# Side-chain changes in a nanobody against a polysaccharide biosynthesis domain

The target was a polysaccharide biosynthesis domain-containing protein from Opisthokonta, possibly a single domain of it: MDPKFLKLTKLDEKIYSTFRETFKELDIKLLKPDDLKSDEAKETWRPFCNQFEGLIEDFNYGTLLRLDCEKDYTEENTIFATRVQFFAVEIARNREGYNNTVFMSKSSKS

The starting binder was a 121-residue nanobody: QVQLQESGGGLVQAGGSLRLSCAASGTTLSGAAMGWYRQAPGKEREFVAAIDFNGITVYADSVKGRFTISRDNAKNTVYLQMNSLKPEDTAVYYCAVWGLSPSSNDLQFYWGQGTQVTVSS

The two are predicted to dock like this:
Amino acid sequence: MDPKFLKLTKLDEKIYSTFRETFKELDIKLLKPDDLKSDEAKETWRPFCNQFEGLIEDFNYGTLLRLDCEKDYTEENTIFATRVQFFAVEIARNREGYNNTVFMSKSSKS
Amino acid sequence: QVQLQESGGGLVQAGGSLRLSCAASGTTLSGAAMGWYRQAPGKEREFVAAIDFNGITVYADSVKGRFTISRDNAKNTVYLQMNSLKPEDTAVYYCAVWGLSPSSNDLQFYWGQGTQVTVSS
């Protein structure tokens, strides 16, 4: 299935629109740990994630997130993020075409 | 408050196996990413393995193919099956869970007390 049409939650449209209003220029193709973990980043991420309390189950639970969307889950390419951070990034990666390469590769058994 | 208790450590000969368990209390961990770290004397704590709510697993290169992380959500427990153990695997093994503070900058690891694993040659 084309990633652009995958639904991850019932709130994907709200998550995506709010994410790109808040993080207009965040590079989601290759995340840096400081994009999630620096004090500056946390000041933006905290209110973003907290608006989904009660709307997304386990909104603040830890989840594994790839840094480089073109690579797989390895120790070097994985960071712990909150559930909302994971959904925001992965929904945006799907919608903006950054998961197409991984999707196409796995579908063709390349 | 989340509390983690490791068990299953001990002394084993090289090539042997151990199964570590980590039981949680004070919360339900079915949705949280959980993992194992280890610390040998004189070394920094290092990553071993993690598992998240989707069942995605990540392993340190040094244990890949020998160790398997799994979880039993009904028992609120995560496991580390350690096969083909080497003297280099000797360490205190710590269970960890990530996240859980919804309203501040204090997303953090919650650590267990550790369980000693010693692999003799």

The site centred on the target's strand residues G62, T63, L64 and F80, bordered by loops carrying Y61 and Y73 and by helices carrying K42, R46, R83 and F86. The nanobody's CDR1 and CDR3 both made backbone hydrogen bonds to G62, while CDR2 lay across L64 and reached towards Y73 and F86. Numbering runs sequentially along each chain and follows no antibody scheme.

Nothing was measured in the lab: the structures and the effect of each change all came from a prediction model. Each mutant was compared with the template, meaning the best design up to that point.

## S104D

S104D, in CDR3, left predicted binding essentially unchanged. The serine had only grazed the target's R46, and although an aspartate could in principle pair with an arginine, this one found no stable partner. The binder's L100 also came off the target's Y61. The serine was retained.

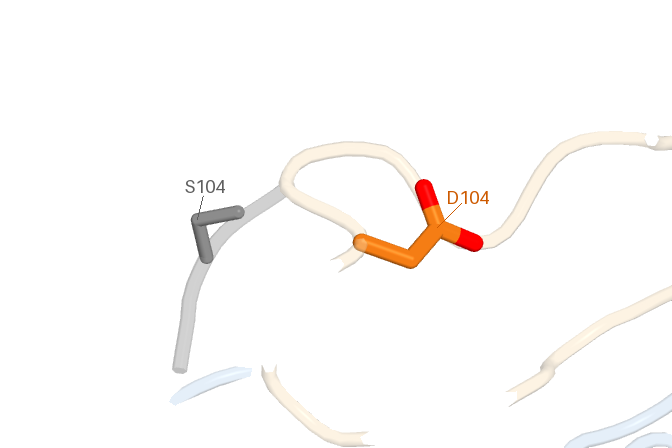
S104D with the old binder overlaid on the new pose, the old side chain gray and the new one orange; target residues, blue in the close-ups, are too distant to appear here. The close-ups each come from a single predicted structure, whose polar contacts are dashed; only those that persist from model to model count as bonds in the text.

## A33Y

The CDR1 change A33Y was predicted to impair binding severely. The alanine had sat against the target's G62, T63 and F80, with its backbone hydrogen-bonded to G62. Tyrosine reached L64 and kept F80, but gave up G62 and T63. In CDR2, A50 lost the target's L64 and F80, and V58 lost T78; new contacts from the binder's D52 to T63 and L100 to N60 did not compensate. The long, rigid ring probably could not fit without displacing its neighbours, and the change was dropped.

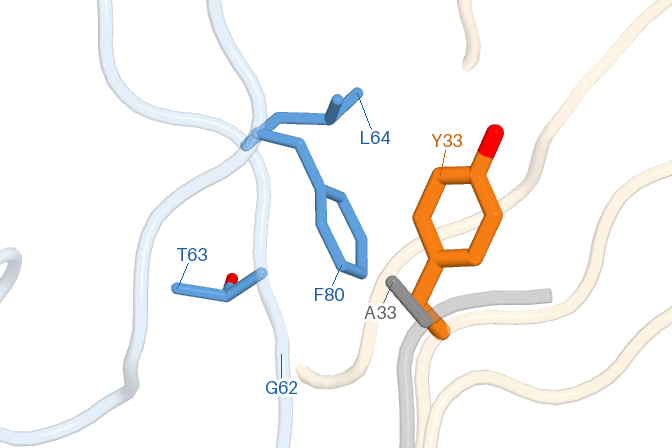
A33Y with the target's G62, T63, L64 and F80.

## A50L

A50L, in CDR2, brought a large predicted loss. Leucine touched the same target residues as alanine, L64 and F80, so the extra carbon bought no new partner. The binder's V58 left the target's T78, and contacts around the target's Y61 rearranged, with T27 arriving and L100 moving to N60. A hydrophobic residue suits this surface chemically, so lack of room was the likelier problem. Alanine stayed.

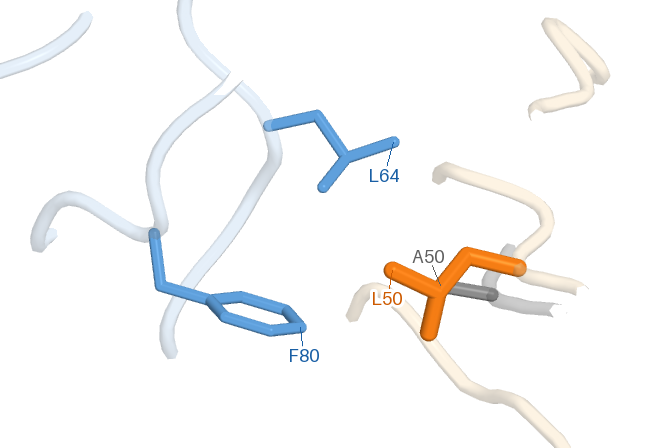
A50L with the target's L64 and F80.

## N105Y

With N105Y in CDR3, the model saw no real difference in binding. Asparagine had rested on the target's K42 and R46 and hydrogen-bonded to R46. Tyrosine gave up that bond but spread over K42, W45, R46 and C49, while the binder's A50 lost touch with L64. Broader packing may simply have offset the lost interactions, and the template was unchanged.

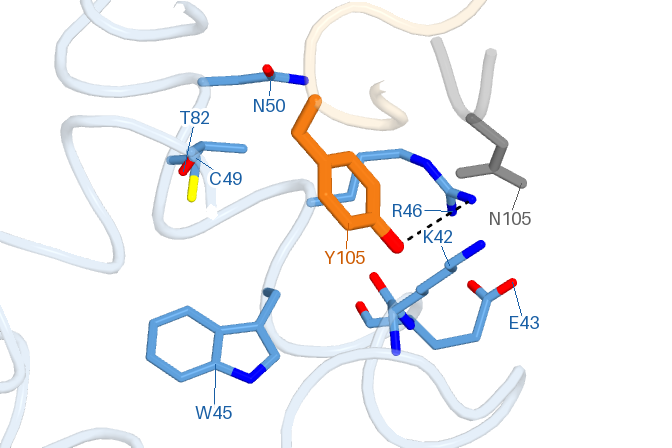
N105Y, with the old binder overlaid on the new pose, near target residues including K42, W45, R46 and C49.

## A50H

A50H made the nanobody much less likely to bind, by the model. Like leucine, histidine met only the target's L64 and F80, and again the binder's V58 came away from T78. Framework D61 moved away from the like-charged E76 of the target, but any relief was insufficient. That an aliphatic chain and a polar ring both fared so badly suggested that size was the obstacle at position 50. The change was discarded.

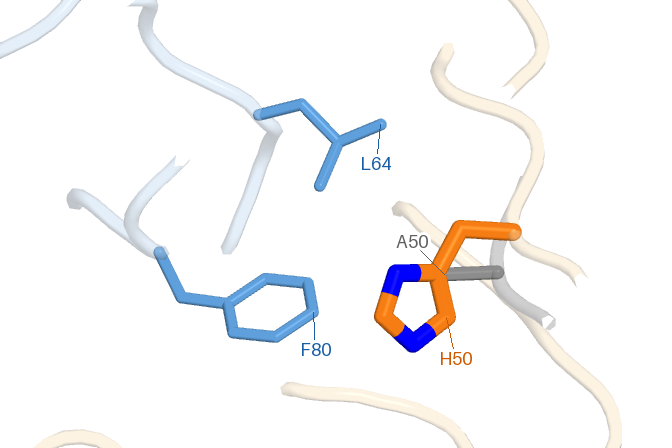
A50H with the target's L64 and F80.

## N54R

N54R, in CDR2, was expected to enhance affinity. Asparagine had scarcely reached the target's F86. Arginine packed against that ring and hydrogen-bonded to both Y73 and the backbone of L64. Elsewhere, the binder's T27 and N105 gained hydrogen bonds to the target's Y61 and N50, respectively, and L100 shifted from Y61 to N60.

Arginine combines a long stem that can lie on an aromatic ring with a tip rich in hydrogen-bond donors. That reach plausibly let it use a part of the site that asparagine could not. This mutant became the template.

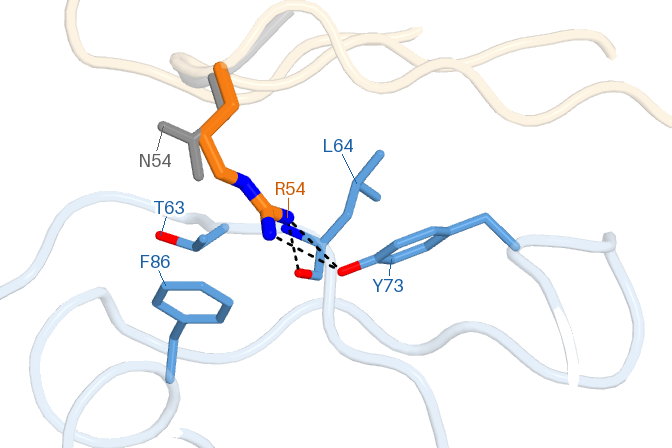
N54R with the target's T63, L64, Y73 and F86.

## L100I

The CDR3 change L100I was neutral for predicted binding. Leucine had packed on the target's N60 and T82 and made a backbone hydrogen bond with N60, whereas isoleucine held no lasting contact. The binder's T27 also lost its bond to Y61, and W98 its packing on G62. The contacts did not explain why these losses cost so little. Leucine was kept.

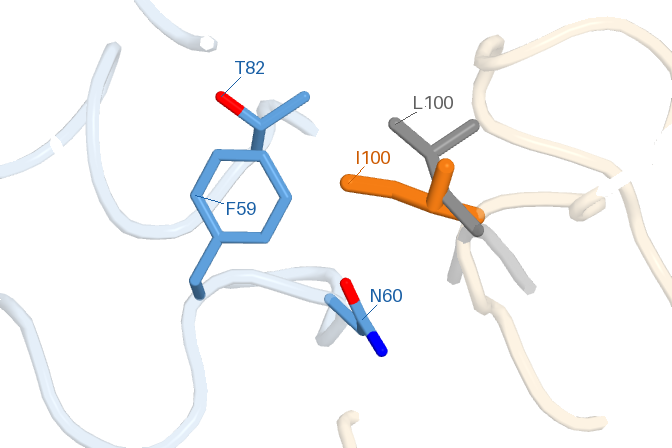
L100I with the target's F59, N60 and T82.

## L100E

L100E likewise produced neither a predicted gain nor a loss. Glutamate left the target's N60 and T82 and lay against Y61. Further along CDR3, D106 formed a salt bridge with the target's K42, and L107 settled on G62 and F80. Against that, the binder's F53 left F86, and T27 and N105 lost their hydrogen bonds. CDR3 seemed able to exchange one set of contacts for another of similar worth, and the change was not adopted.

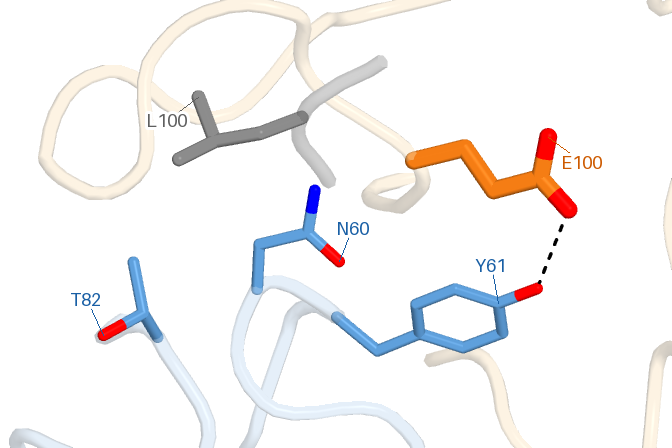
L100E with the target's N60, Y61 and T82.

## N105Y on the R54 template

Repeated in the presence of R54, N105Y again had no appreciable effect on predicted affinity. Here asparagine had been hydrogen-bonded to the target's N50, and tyrosine packed on N50 and F59 instead. The binder's I56 gained the target's L64, while L100 lost its backbone bond with N60. The ring had found different partners in the two backgrounds, suggesting that it had no well-defined pocket. Asparagine remained.

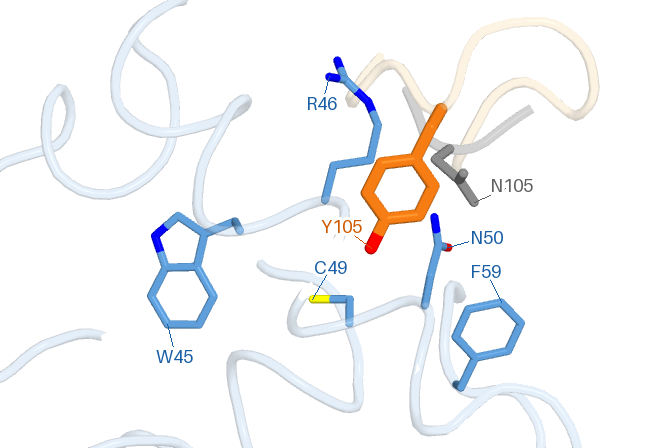
N105Y with the target's W45, R46, C49, N50 and F59.

## A33L

A33L, in CDR1, was predicted to improve binding. In this template, alanine had packed only on the target's F80 and made the backbone bond with G62. Leucine lost that bond but covered G62, T63, L64 and F80, and the binder's I56 and V58 both closed onto L64. There was some exchange at the edges: the binder's V58 left Y73, T27 lost its bond to Y61, and L100 traded its bond with N60 for packing on Y61.

Tyrosine had also lost the G62 bond, so that loss alone could not account for its poor showing. Leucine, smaller and more adaptable, probably filled the space without pushing CDR2 away, although the two were tested on different templates. L33 was carried forward with R54.

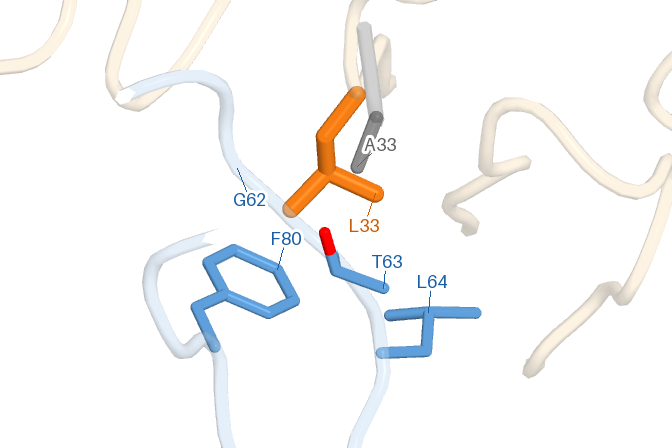
A33L with the target's G62, T63, L64 and F80.

## N105D

Predicted affinity held level with N105D in CDR3. Asparagine had packed on the target's R46 and hydrogen-bonded to N50; aspartate lost the N50 bond and formed a salt bridge with R46. The binder's S104 gained C49 and L107 gained G62 and F80, while W98 lost packing on G62 and A81, and F109 left F80. The charges were complementary, but an ion pair at the edge of a site often barely repays the cost of shedding water. The template stood.

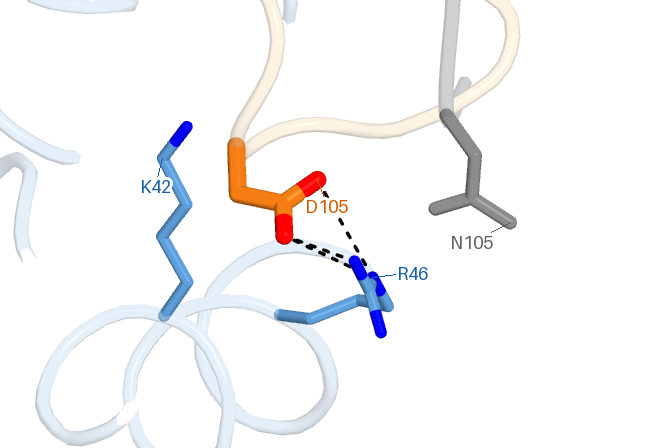
N105D, with the old binder overlaid on the new pose, beside the target's K42 and R46.

## S101T

S101T, also in CDR3, made no meaningful difference to modelled binding. Serine had only brushed the target's N60, and threonine hydrogen-bonded to it through the backbone. Nothing else shifted, and the added methyl group apparently found no useful surface. The change was set aside.

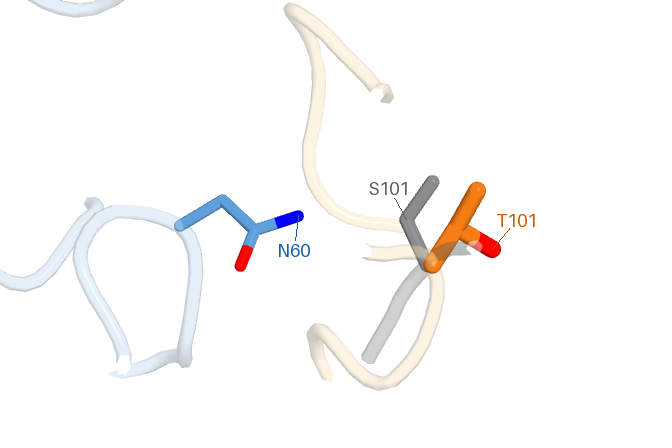
S101T with the target's N60.

## S101G

Removing the side chain with S101G left the nanobody about as likely to bind, by the model. Glycine made a backbone hydrogen bond to the target's N60, as threonine had, and the binder's L100 regained its own backbone bond there. With all three residues faring alike, the side chain at 101 seemed to matter little. Serine stayed in place.

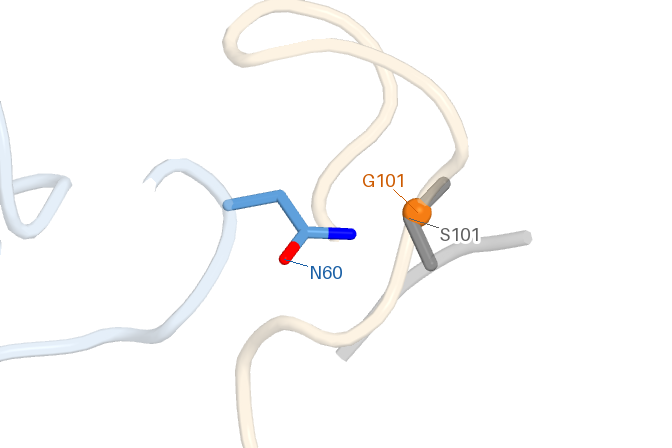
S101G with the target's N60.

## V58T

The CDR2 change V58T was predicted to leave binding much as it was. Valine had packed on the target's L64, T74 and T78. Threonine, nearly the same shape, kept L64 and T78, lost T74 and hydrogen-bonded to the backbone of Y73. In CDR3, G99 gained a backbone bond with the target's Y61 and L107 reached F80, while W98 lost packing on G62 and A81. Finding a partner for the hydroxyl may have made the added polarity tolerable. Valine was retained.

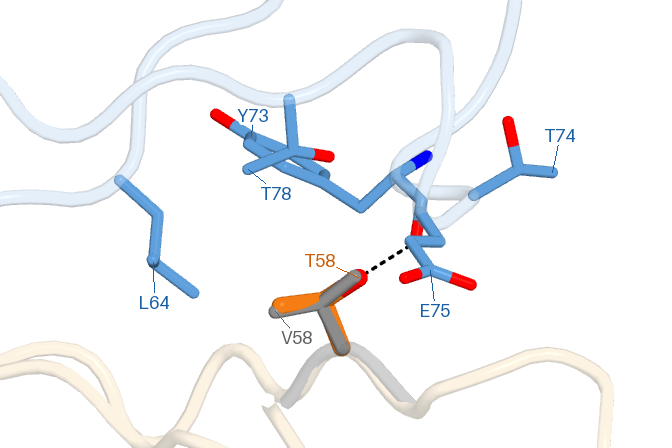
V58T with the target's L64, Y73, T74, E75 and T78.

## F109I

F109I, in CDR3, gave a predicted gain. Phenylalanine had packed on the target's F80, yet isoleucine made no persistent contact with the target. The binder's L100 now packed on F59 and N60 and recovered its backbone bond with N60. Meanwhile the binder's F47 lost E75, A50 lost F80, and W98 lost packing on G62.

The local contacts did not explain the gain. One possibility is that removing the ring let CDR3 settle into a more favourable conformation. The mutant became the template, now carrying L33, R54 and I109.

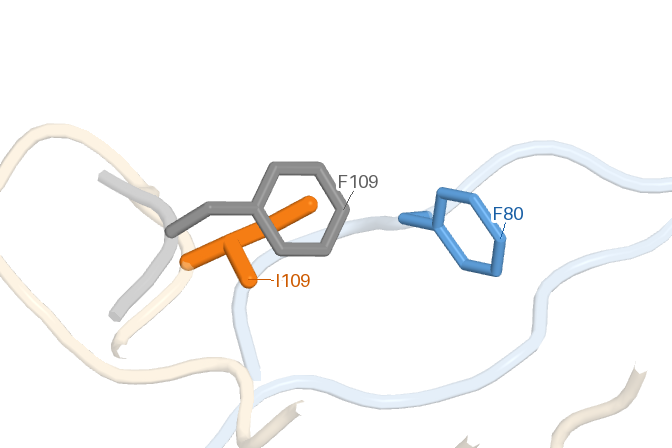
F109I with the target's F80.

## N105G

N105G, in CDR3, was neither better nor worse in predicted binding. Asparagine had hydrogen-bonded to the target's N50 and E53 and packed on F59, and glycine kept none of this. Its neighbours may have compensated, as the binder's S104 made a backbone bond to R46 and D106 packed on K42. Like the other changes at 105, it was not carried forward.

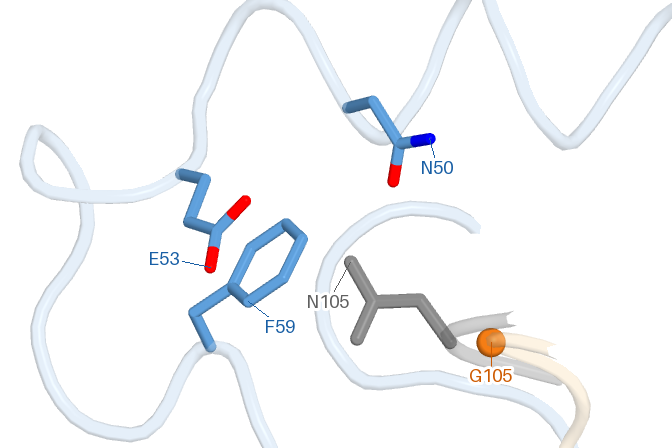
N105G with the target's N50, E53 and F59.

## The resulting nanobody

The best design combined A33L, N54R and F109I. It was far more likely to bind than the starting nanobody, by the model, and its interface was predicted with confidence.

Its sequence was: QVQLQESGGGLVQAGGSLRLSCAASGTTLSGALMGWYRQAPGKEREFVAAIDFRGITVYADSVKGRFTISRDNAKNTVYLQMNSLKPEDTAVYYCAVWGLSPSSNDLQIYWGQGTQVTVSS

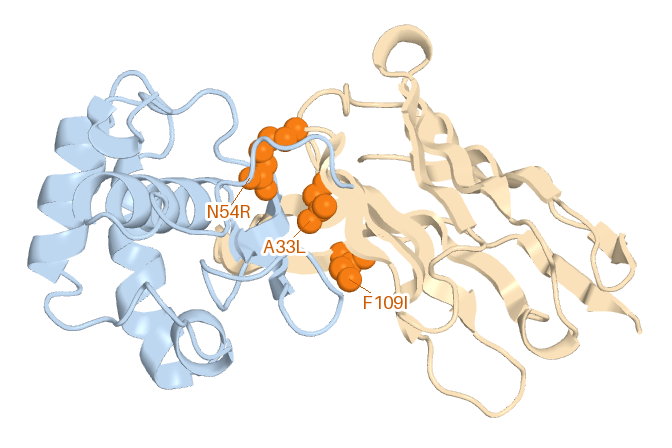
The final complex, with the target pale blue, the binder pale orange and the side chains that differ from the start shown as orange spheres.

## What this target wants from a binder

The predictions favour closely fitted hydrophobic cover over the target's G62, T63, L64 and F80. Leucine at binder position 33 supplied it, supported by I56 and V58 on L64 and by W98 and L107 on F80. W98 also held a backbone bond with G62, and F53 packed on T63, R83 and F86, although these two positions were never varied. At 54 the predictions favour arginine, long enough to lie on the target's F86 while bonding to Y73 and the L64 backbone.

Position 58 accepted a small branched residue, either valine or threonine. At 109 isoleucine was preferred to phenylalanine, probably for an indirect reason. The CDR3 positions 100, 101, 104 and 105 tolerated every change tried, and neither new hydrogen bonds nor salt bridges there brought a predicted gain.

The thing to avoid is excess bulk against the target's L64 and F80. The predictions favour keeping alanine at binder position 50, where both leucine and histidine were heavily penalised, and keeping a ring as large as tyrosine out of position 33.